Q: The target is a DUF402 domain-containing protein from Micromonosporaceae.

Target sequence: MPRVLKLVKQKLNGNEGSWLTYHLGDDEVGSWLFHPEGTSYTGRWADGREATCFSGIPEEPGCVVLYFAPHQGGWVAAWRHTPWTGITVDLSRPVTRRGDVWGFVDLELDLWHLPDDDTPSGTDPRPRLSRHGRTVGIADDDELDDAVSSEWLTPAEAARTRDEARRVANLILDGVHPFTQATWERFEQAIDRRLPAPQQPQRSL

Starting minibinder: MTPKEKLKALIEEVERVSGSSGSLSPSQKKELRSIMNELGYNQNYINIFLDGFSSVQIFALMKYILRKLEAQ

Computed backbone of the complex, before any changes:
Amino acid sequence: MPRVLKLVKQKLNGNEGSWLTYHLGDDEVGSWLFHPEGTSYTGRWADGREATCFSGIPEEPGCVVLYFAPHQGGWVAAWRHTPWTGITVDLSRPVTRRGDVWGFVDLELDLWHLPDDDTPSGTDPRPRLSRHGRTVGIADDDELDDAVSSEWLTPAEAARTRDEARRVANLILDGVHPFTQATWERFEQAIDRRLPAPQQPQRSL
Amino acid sequence: MTPKEKLKALIEEVERVSGSSGSLSPSQKKELRSIMNELGYNQNYINIFLDGFSSVQIFALMKYILRKLEAQ
């Protein structure tokens, strides 16, 4: 049975989300984590509210996810099949790894690659990059500007985040590790293990 | 309008304004929350999803829900 880790996503406004994952292992450049179907999500808001969502409701979307957390760099990638097939990347501060609780601070900028998106992008006002038959979108750039105006980020950190986003977008477009067919195969292998929904640490409330 | 018709209209509006990235304004998020409530989604799920997920994830979910409703 793989080791269970709590992954915590922190927002600049003080809100956070957390969920349990299985640590599948590391390669030379990052850590692989797996979120099986049925795993709960916990939200904790800056105002003190807390809530948990369980995936036990029939037809609730999206609870099977493969994550990659690089050893160096400010991003976390996710692969999904349900409710949609695709790749997302959250630009972040570097992942912290403290025992069984790993965390990252979301910096508001996202990348996405939705392979079944056949919409022509010629009139789309959002930036899209295309190469080798692959397309990557960059989302929420104005939210990054708002974070700088609110003094939640410095202009220098925002600039580094945009540079990192472009660098990772090129990895996706060029099909460079971890954005390869081998990763989709890794995801299928994790699904085929039929790991149960992890059961810790709901009692830490 | 039915929740399905409201959702379809909202998806079309978001595509026109924000393109395929699917960024929702605060008023569009409020409308999505209302639609999901009418569809019977769990309140904790609605809150976690709208406040914790990226714009791309939210928009992909909207399209998934619409496809599911249209298949009924």

A: All structures and effects of mutations described here are computed predictions, not measurements.

Q: If we introduce I48L, should we expect the binder to improve?

A: No, expect a large decline. I48, in the binder's third helix, packs against the target's Y41, T52 and C53. The leucine design has no reliably predicted pose. Leucine is similarly hydrophobic but branches farther from the backbone, which suggests that this patch of target strands is sensitive to shape.

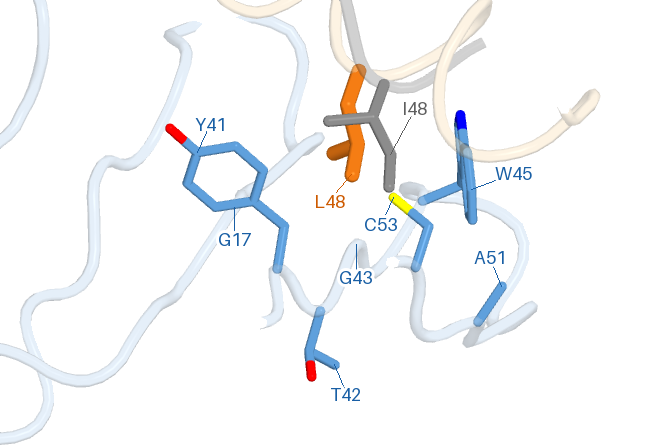
I48L, with the old side chain gray, the new one orange and target residues blue, including Y41, A51 and C53. These views use one predicted model apiece and draw its polar contacts as dashes; some don't hold up in repeat predictions, and the text doesn't count them.

Q: I only have budget for designs that improve predicted binding. Does Y45V qualify?

A: It doesn't; predicted binding goes down. Y45, also in the third helix, lies against the target's C53 and E60. With valine, the binder's placement becomes uncertain. A short side chain probably cannot span that strand and loop as the ring does.

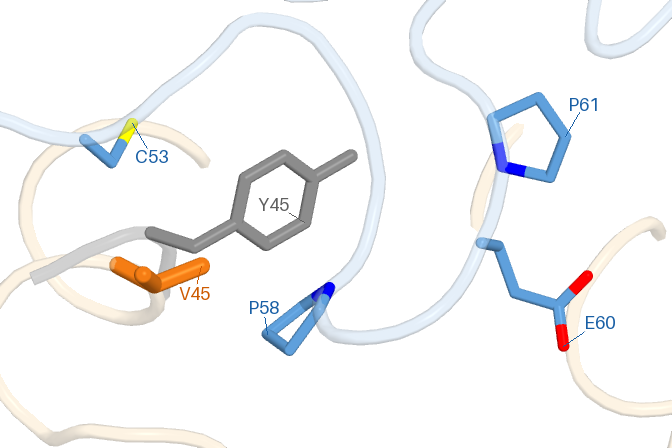
Y45V beside target residues C53, P58, E60 and P61.

Q: Would S18T with D51S be predicted to bind less well than the baseline?

A: Yes, much weaker binding is predicted. S18, in the first helix, only grazes the target's D124 to R126, while D51, in the third, packs against the target's W45 and hydrogen-bonds to it. No dependable pose emerges for the pair. Losing the tryptophan contact is a plausible cause, but the two effects cannot be separated.

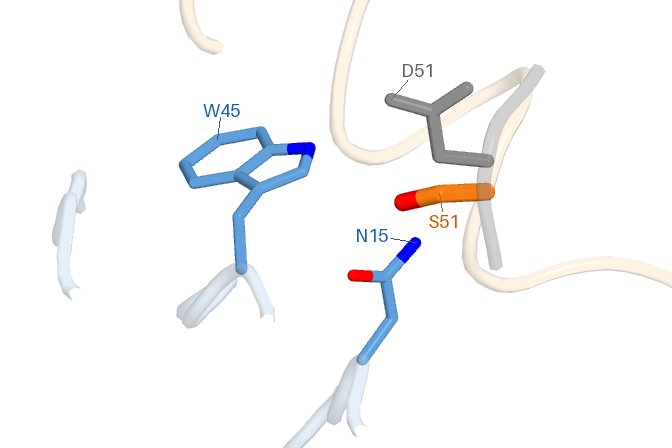
D51S beside target residues N15 and W45.

Q: If we swap in G19P and D51E, is the binder expected to hold onto the target any differently?

A: Yes, it is predicted to lose hold. The binder's loop residue G19 only brushes the target's D124 and P125, and the new contacts are uncertain. Proline may restrict that loop, or glutamate may keep the charge yet be too long for the bond to the target's W45.

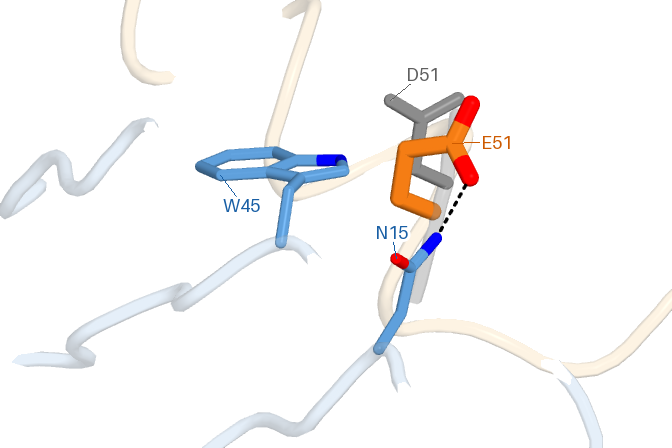
D51E beside target residues N15 and W45.

Q: Claim: K68N is predicted to make a better binder than the baseline. Agree or disagree?

A: Disagree; it is predicted to bind worse. K68, in the fourth helix, rests against the target's E59 and hydrogen-bonds to its backbone. Asparagine is shorter and uncharged, so it may suit that acidic loop less well, though there is no trustworthy pose to confirm this.

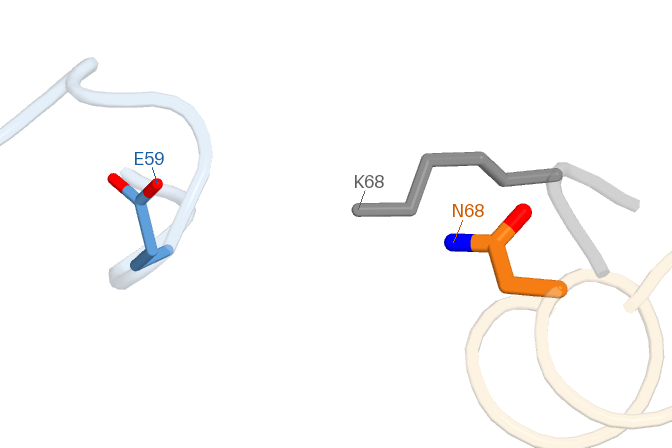
K68N beside target residue E59.

Q: Should we expect an improvement from Y45I?

A: No, expect a steep decline. The binder again lacks a clear placement once the ring touching the target's C53 and E60 is gone. Both valine and isoleucine do worse here, so hydrophobicity alone seems insufficient. Both also branch close to the backbone, which helices tend to disfavor.

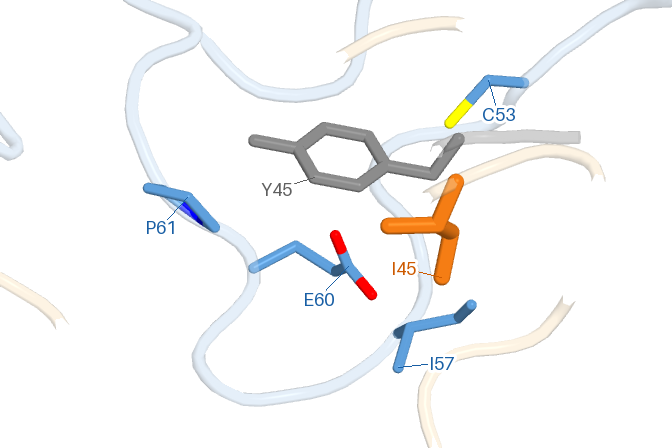
Y45I laid onto the baseline's pose, near target residues C53, I57, E60 and P61.

Q: Does D51K earn a place in a budget reserved for better predicted binders?

A: It doesn't; computed binding drops sharply. Lysine puts a long, positive side chain where aspartate bonds to the target's W45, and no convincing pose results. Designs with serine, glutamate or lysine here all decline, consistent with a need for aspartate's particular geometry, although only lysine is tried alone.

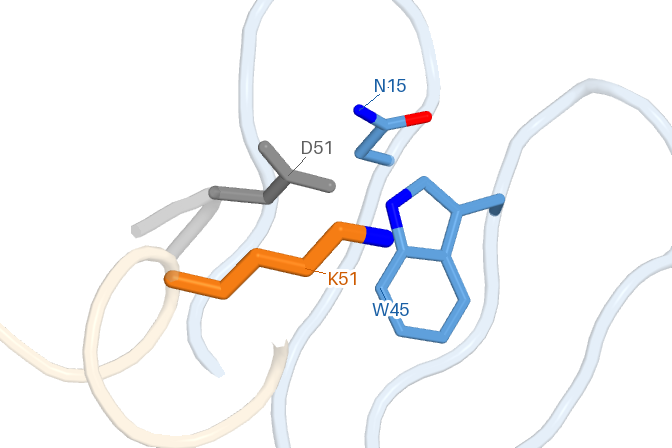
D51K laid onto the baseline's pose, near target residues N15 and W45.

Q: Is weaker binding predicted for Q57R?

A: No, comparable binding is predicted. Q57, in the fourth helix, lies against the target's W84, whereas arginine sits near the like charge of the target's R80. The pose shifts: binder Y45 and K63 gain contacts with target I57 and W84, while contacts with target R128 and P61 are lost. These changes may offset one another, and the starting design remains the baseline.

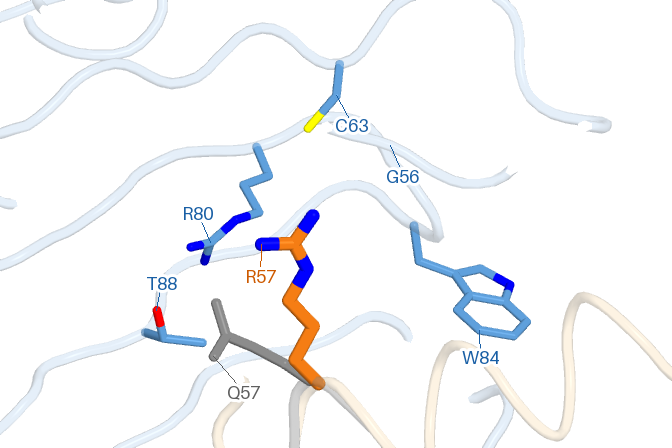
Q57R among target residues including R80, W84 and T88.

Q: Does swapping in S21Q change the binder's predicted hold?

A: Yes, its modelled hold weakens. S21, in a binder loop, touches the target's R126 and hydrogen-bonds to it. Glutamine can also form hydrogen bonds, but may be too long for this spot. Its own contacts cannot be assigned with confidence.

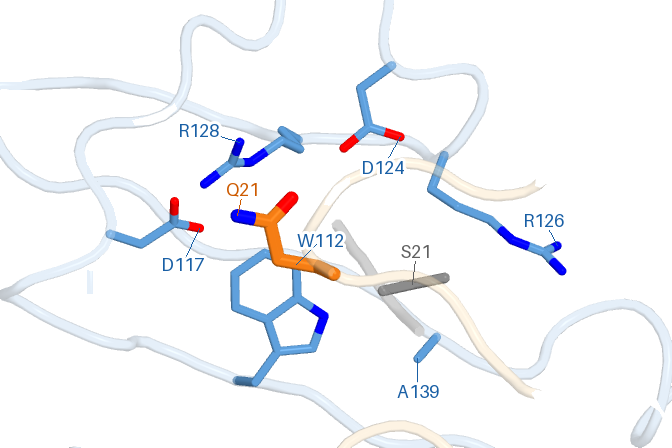
S21Q laid onto the baseline's pose, near target residues including D124, R126 and R128.

Q: Claim: N44M is expected to improve on the baseline. Agree or disagree?

A: Disagree; predicted binding is far worse. N44, in the third helix, sits against the target's A51 and T52 and hydrogen-bonds to the latter's backbone. Methionine cannot replace the amide's hydrogen bonding, which may explain why this design finds no settled pose.

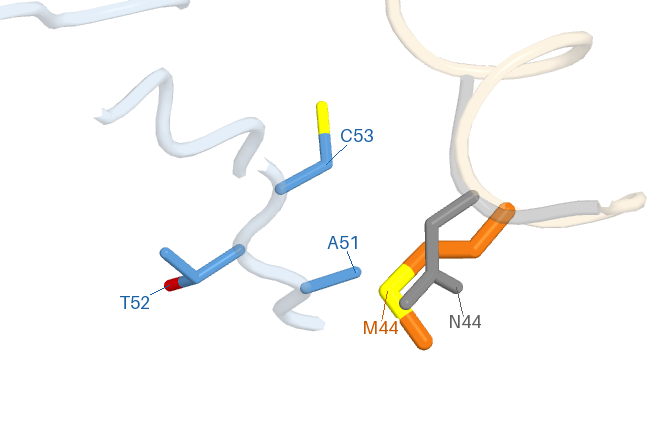
N44M beside target residues A51, T52 and C53.

Q: If we introduce V56Y, should we expect the binder to improve?

A: No, expect no meaningful change. V56, in the fourth helix, contacts the target's W112, and tyrosine reaches its L114 as well. The binder shifts, with its S54 and S55 gaining hydrogen bonds to target D110 and E143, but it gives up a bond to target R126 and packing against target P61. The larger ring seems tolerated without net benefit, so valine stays.

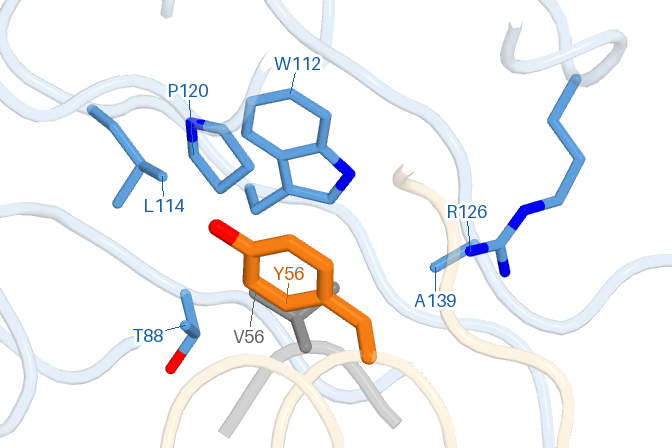
V56Y among target residues including T88, W112 and L114.

Q: I can only pay for improvements. Does L61F with K68Y qualify?

A: It doesn't; expected binding falls. In the fourth helix, L61 touches the target's P61 and P83, and K68 bonds to the backbone of its E59. The arrangement with two new rings is unresolved. Since K68N also declines, losing lysine may contribute, while phenylalanine's own effect is unknown.

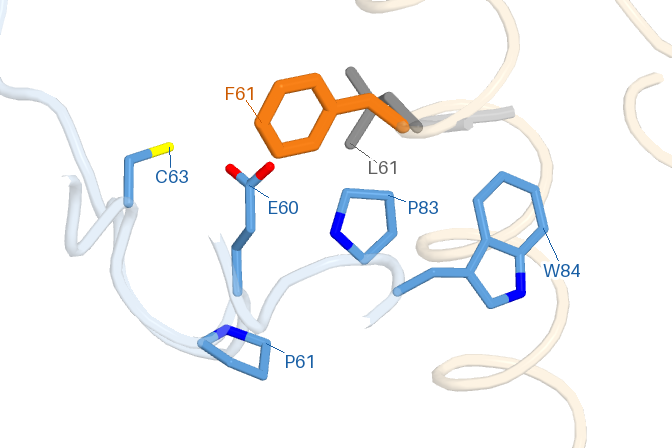
L61F among target residues including P61, P83 and W84.

Q: Would G52H be expected to bind less well than the baseline?

A: No; better binding is expected. G52, at the end of the third helix, offers a backbone hydrogen bond to the target's K9. Histidine instead nestles against the target's N15, Y41, G43, R44 and W45. Its ring probably fills space that glycine leaves empty, outweighing the loss of binder S20's bonds to target D124 and R128 and binder Y45's contact with target E60. This design becomes the baseline.

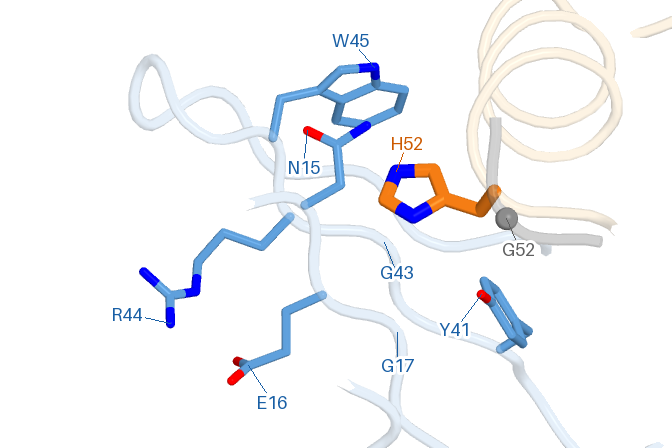
G52H among target residues including N15, Y41, G43, R44 and W45.

Q: If we add N47D and L61T, is the binder expected to hold on any differently?

A: Yes, it is predicted to hold on better. Position 47, in the third helix, touches the target's W45 before and after. At position 61, leucine's contact with target P83 gives way to threonine packing against target I57 and hydrogen-bonding to target W84. Binder Y45 also gains target G56, and binder Q57 gains target R80 and W84.

The smaller, polar threonine may let the helix seat better, but neither mutation is tried alone, so the credit belongs to the pair. Both join G52H in the baseline.

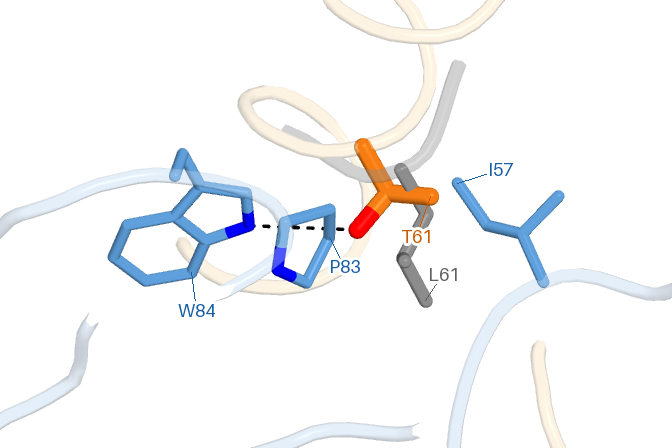
L61T beside target residues I57, P83 and W84.

Q: Claim: S20A is predicted to bind better than this baseline. Agree or disagree?

A: Disagree; the prediction is about equal. In this baseline, the binder's loop residue S20 hydrogen-bonds to the target's R128. Alanine lacks the hydroxyl, but its backbone bonds to the target's D124, apparently an even trade. Serine is kept.

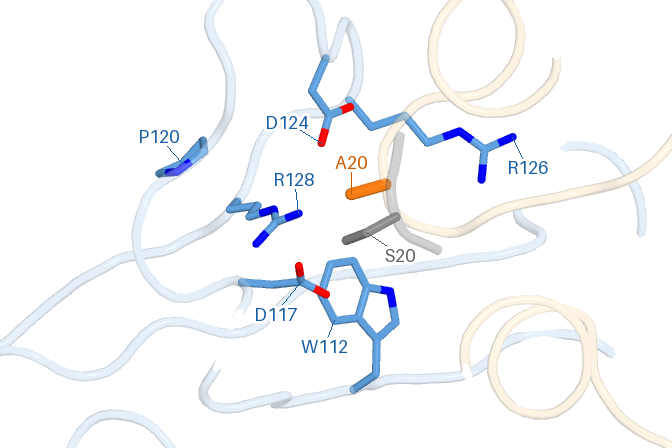
S20A among target residues including D124, R126 and R128.

Q: Should we expect the binder to improve with G22L?

A: Yes, improvement is expected. G22, in the same loop, has no consistent contact with the target, whereas leucine packs against the target's W112 and P120. Binder E15 also gains hydrogen bonds to target S121, and the backbone of binder S20 bonds to target W112. Covering those nonpolar rings may anchor a flexible loop. G22L is carried forward.

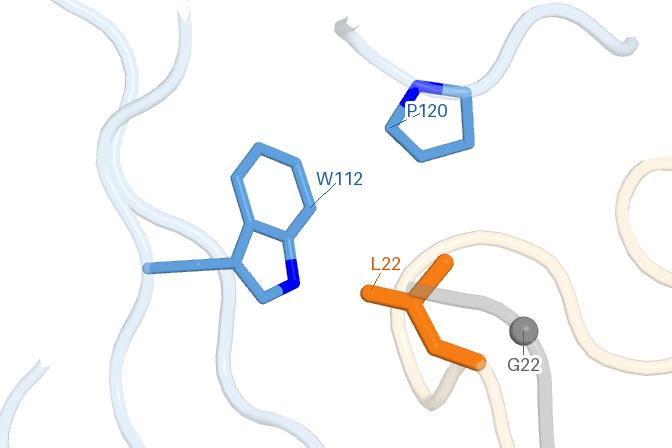
G22L beside target residues W112 and P120.

Q: With a budget only for stronger predicted binders, does F59Q qualify?

A: It doesn't; predicted binding goes down. F59, in the fourth helix, rests on the target's P120, while glutamine finds no lasting partner. The binder's loop picks up contacts with target D140, D142 and R126, but the bonds from binder E15 and S20 to target S121 and W112 disappear. The ring against proline may help hold this region together, and F59 stays.

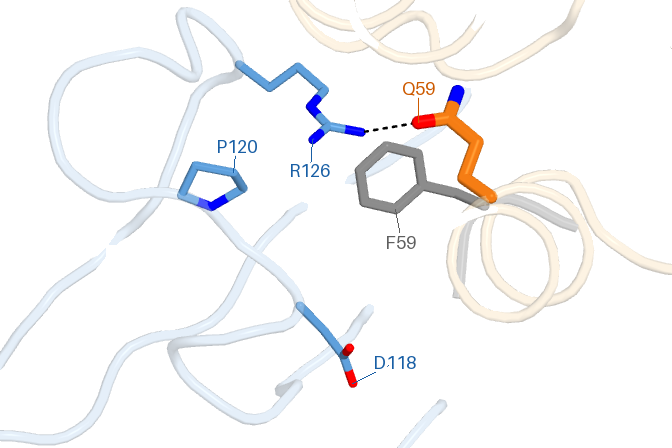
F59Q beside target residues D118, P120 and R126.

Q: Which design is best overall?

A: The one carrying G22L, N47D, G52H and L61T. It is predicted to bind far better than the start, with a confidently modelled interface.

Its sequence: MTPKEKLKALIEEVERVSGSSLSLSPSQKKELRSIMNELGYNQNYIDIFLDHFSSVQIFATMKYILRKLEAQ

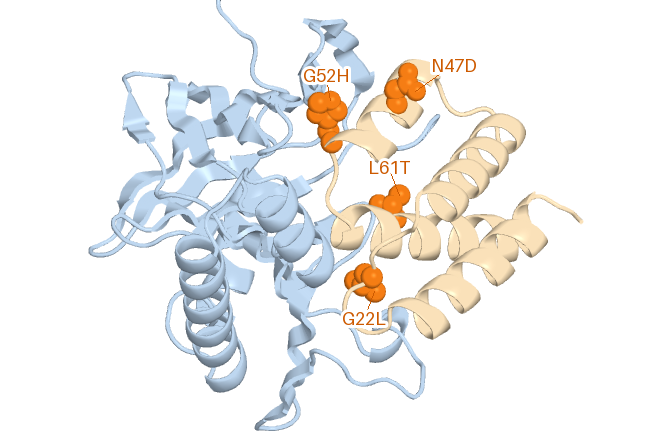
The whole final complex, with the target pale blue, the binder pale orange and the side chains from G22L, N47D, G52H and L61T as orange spheres.

Q: What does this target want from a binder?

A: The predictions favor a closely fitted third helix on the target's strands. That means binder N44's amide bonding to the backbone of target T52, an aromatic binder Y45 on target C53, and isoleucine at binder position 48 against target Y41. Around the target's W45, they favor the binder's short, acidic D51 and the ring of its H52.

Elsewhere, they favor nonpolar cover for the target's W112 and P120, supplied by binder L22, V56 and F59, along with a small serine at binder position 21 and a long, positive lysine at 68 near target E59 and E60. Binder D47 and T61 are favored together; in the final model, the first forms a salt bridge with target R49 and the second hydrogen-bonds to target W84.

The predictions argue against replacing the binder's N44, Y45, I48 or D51, where even a change as modest as I48L is costly, and against lengthening its S21, shortening its K68 or making its F59 polar. S20A, V56Y and Q57R are tolerated, but they exchange contacts without improving predicted binding.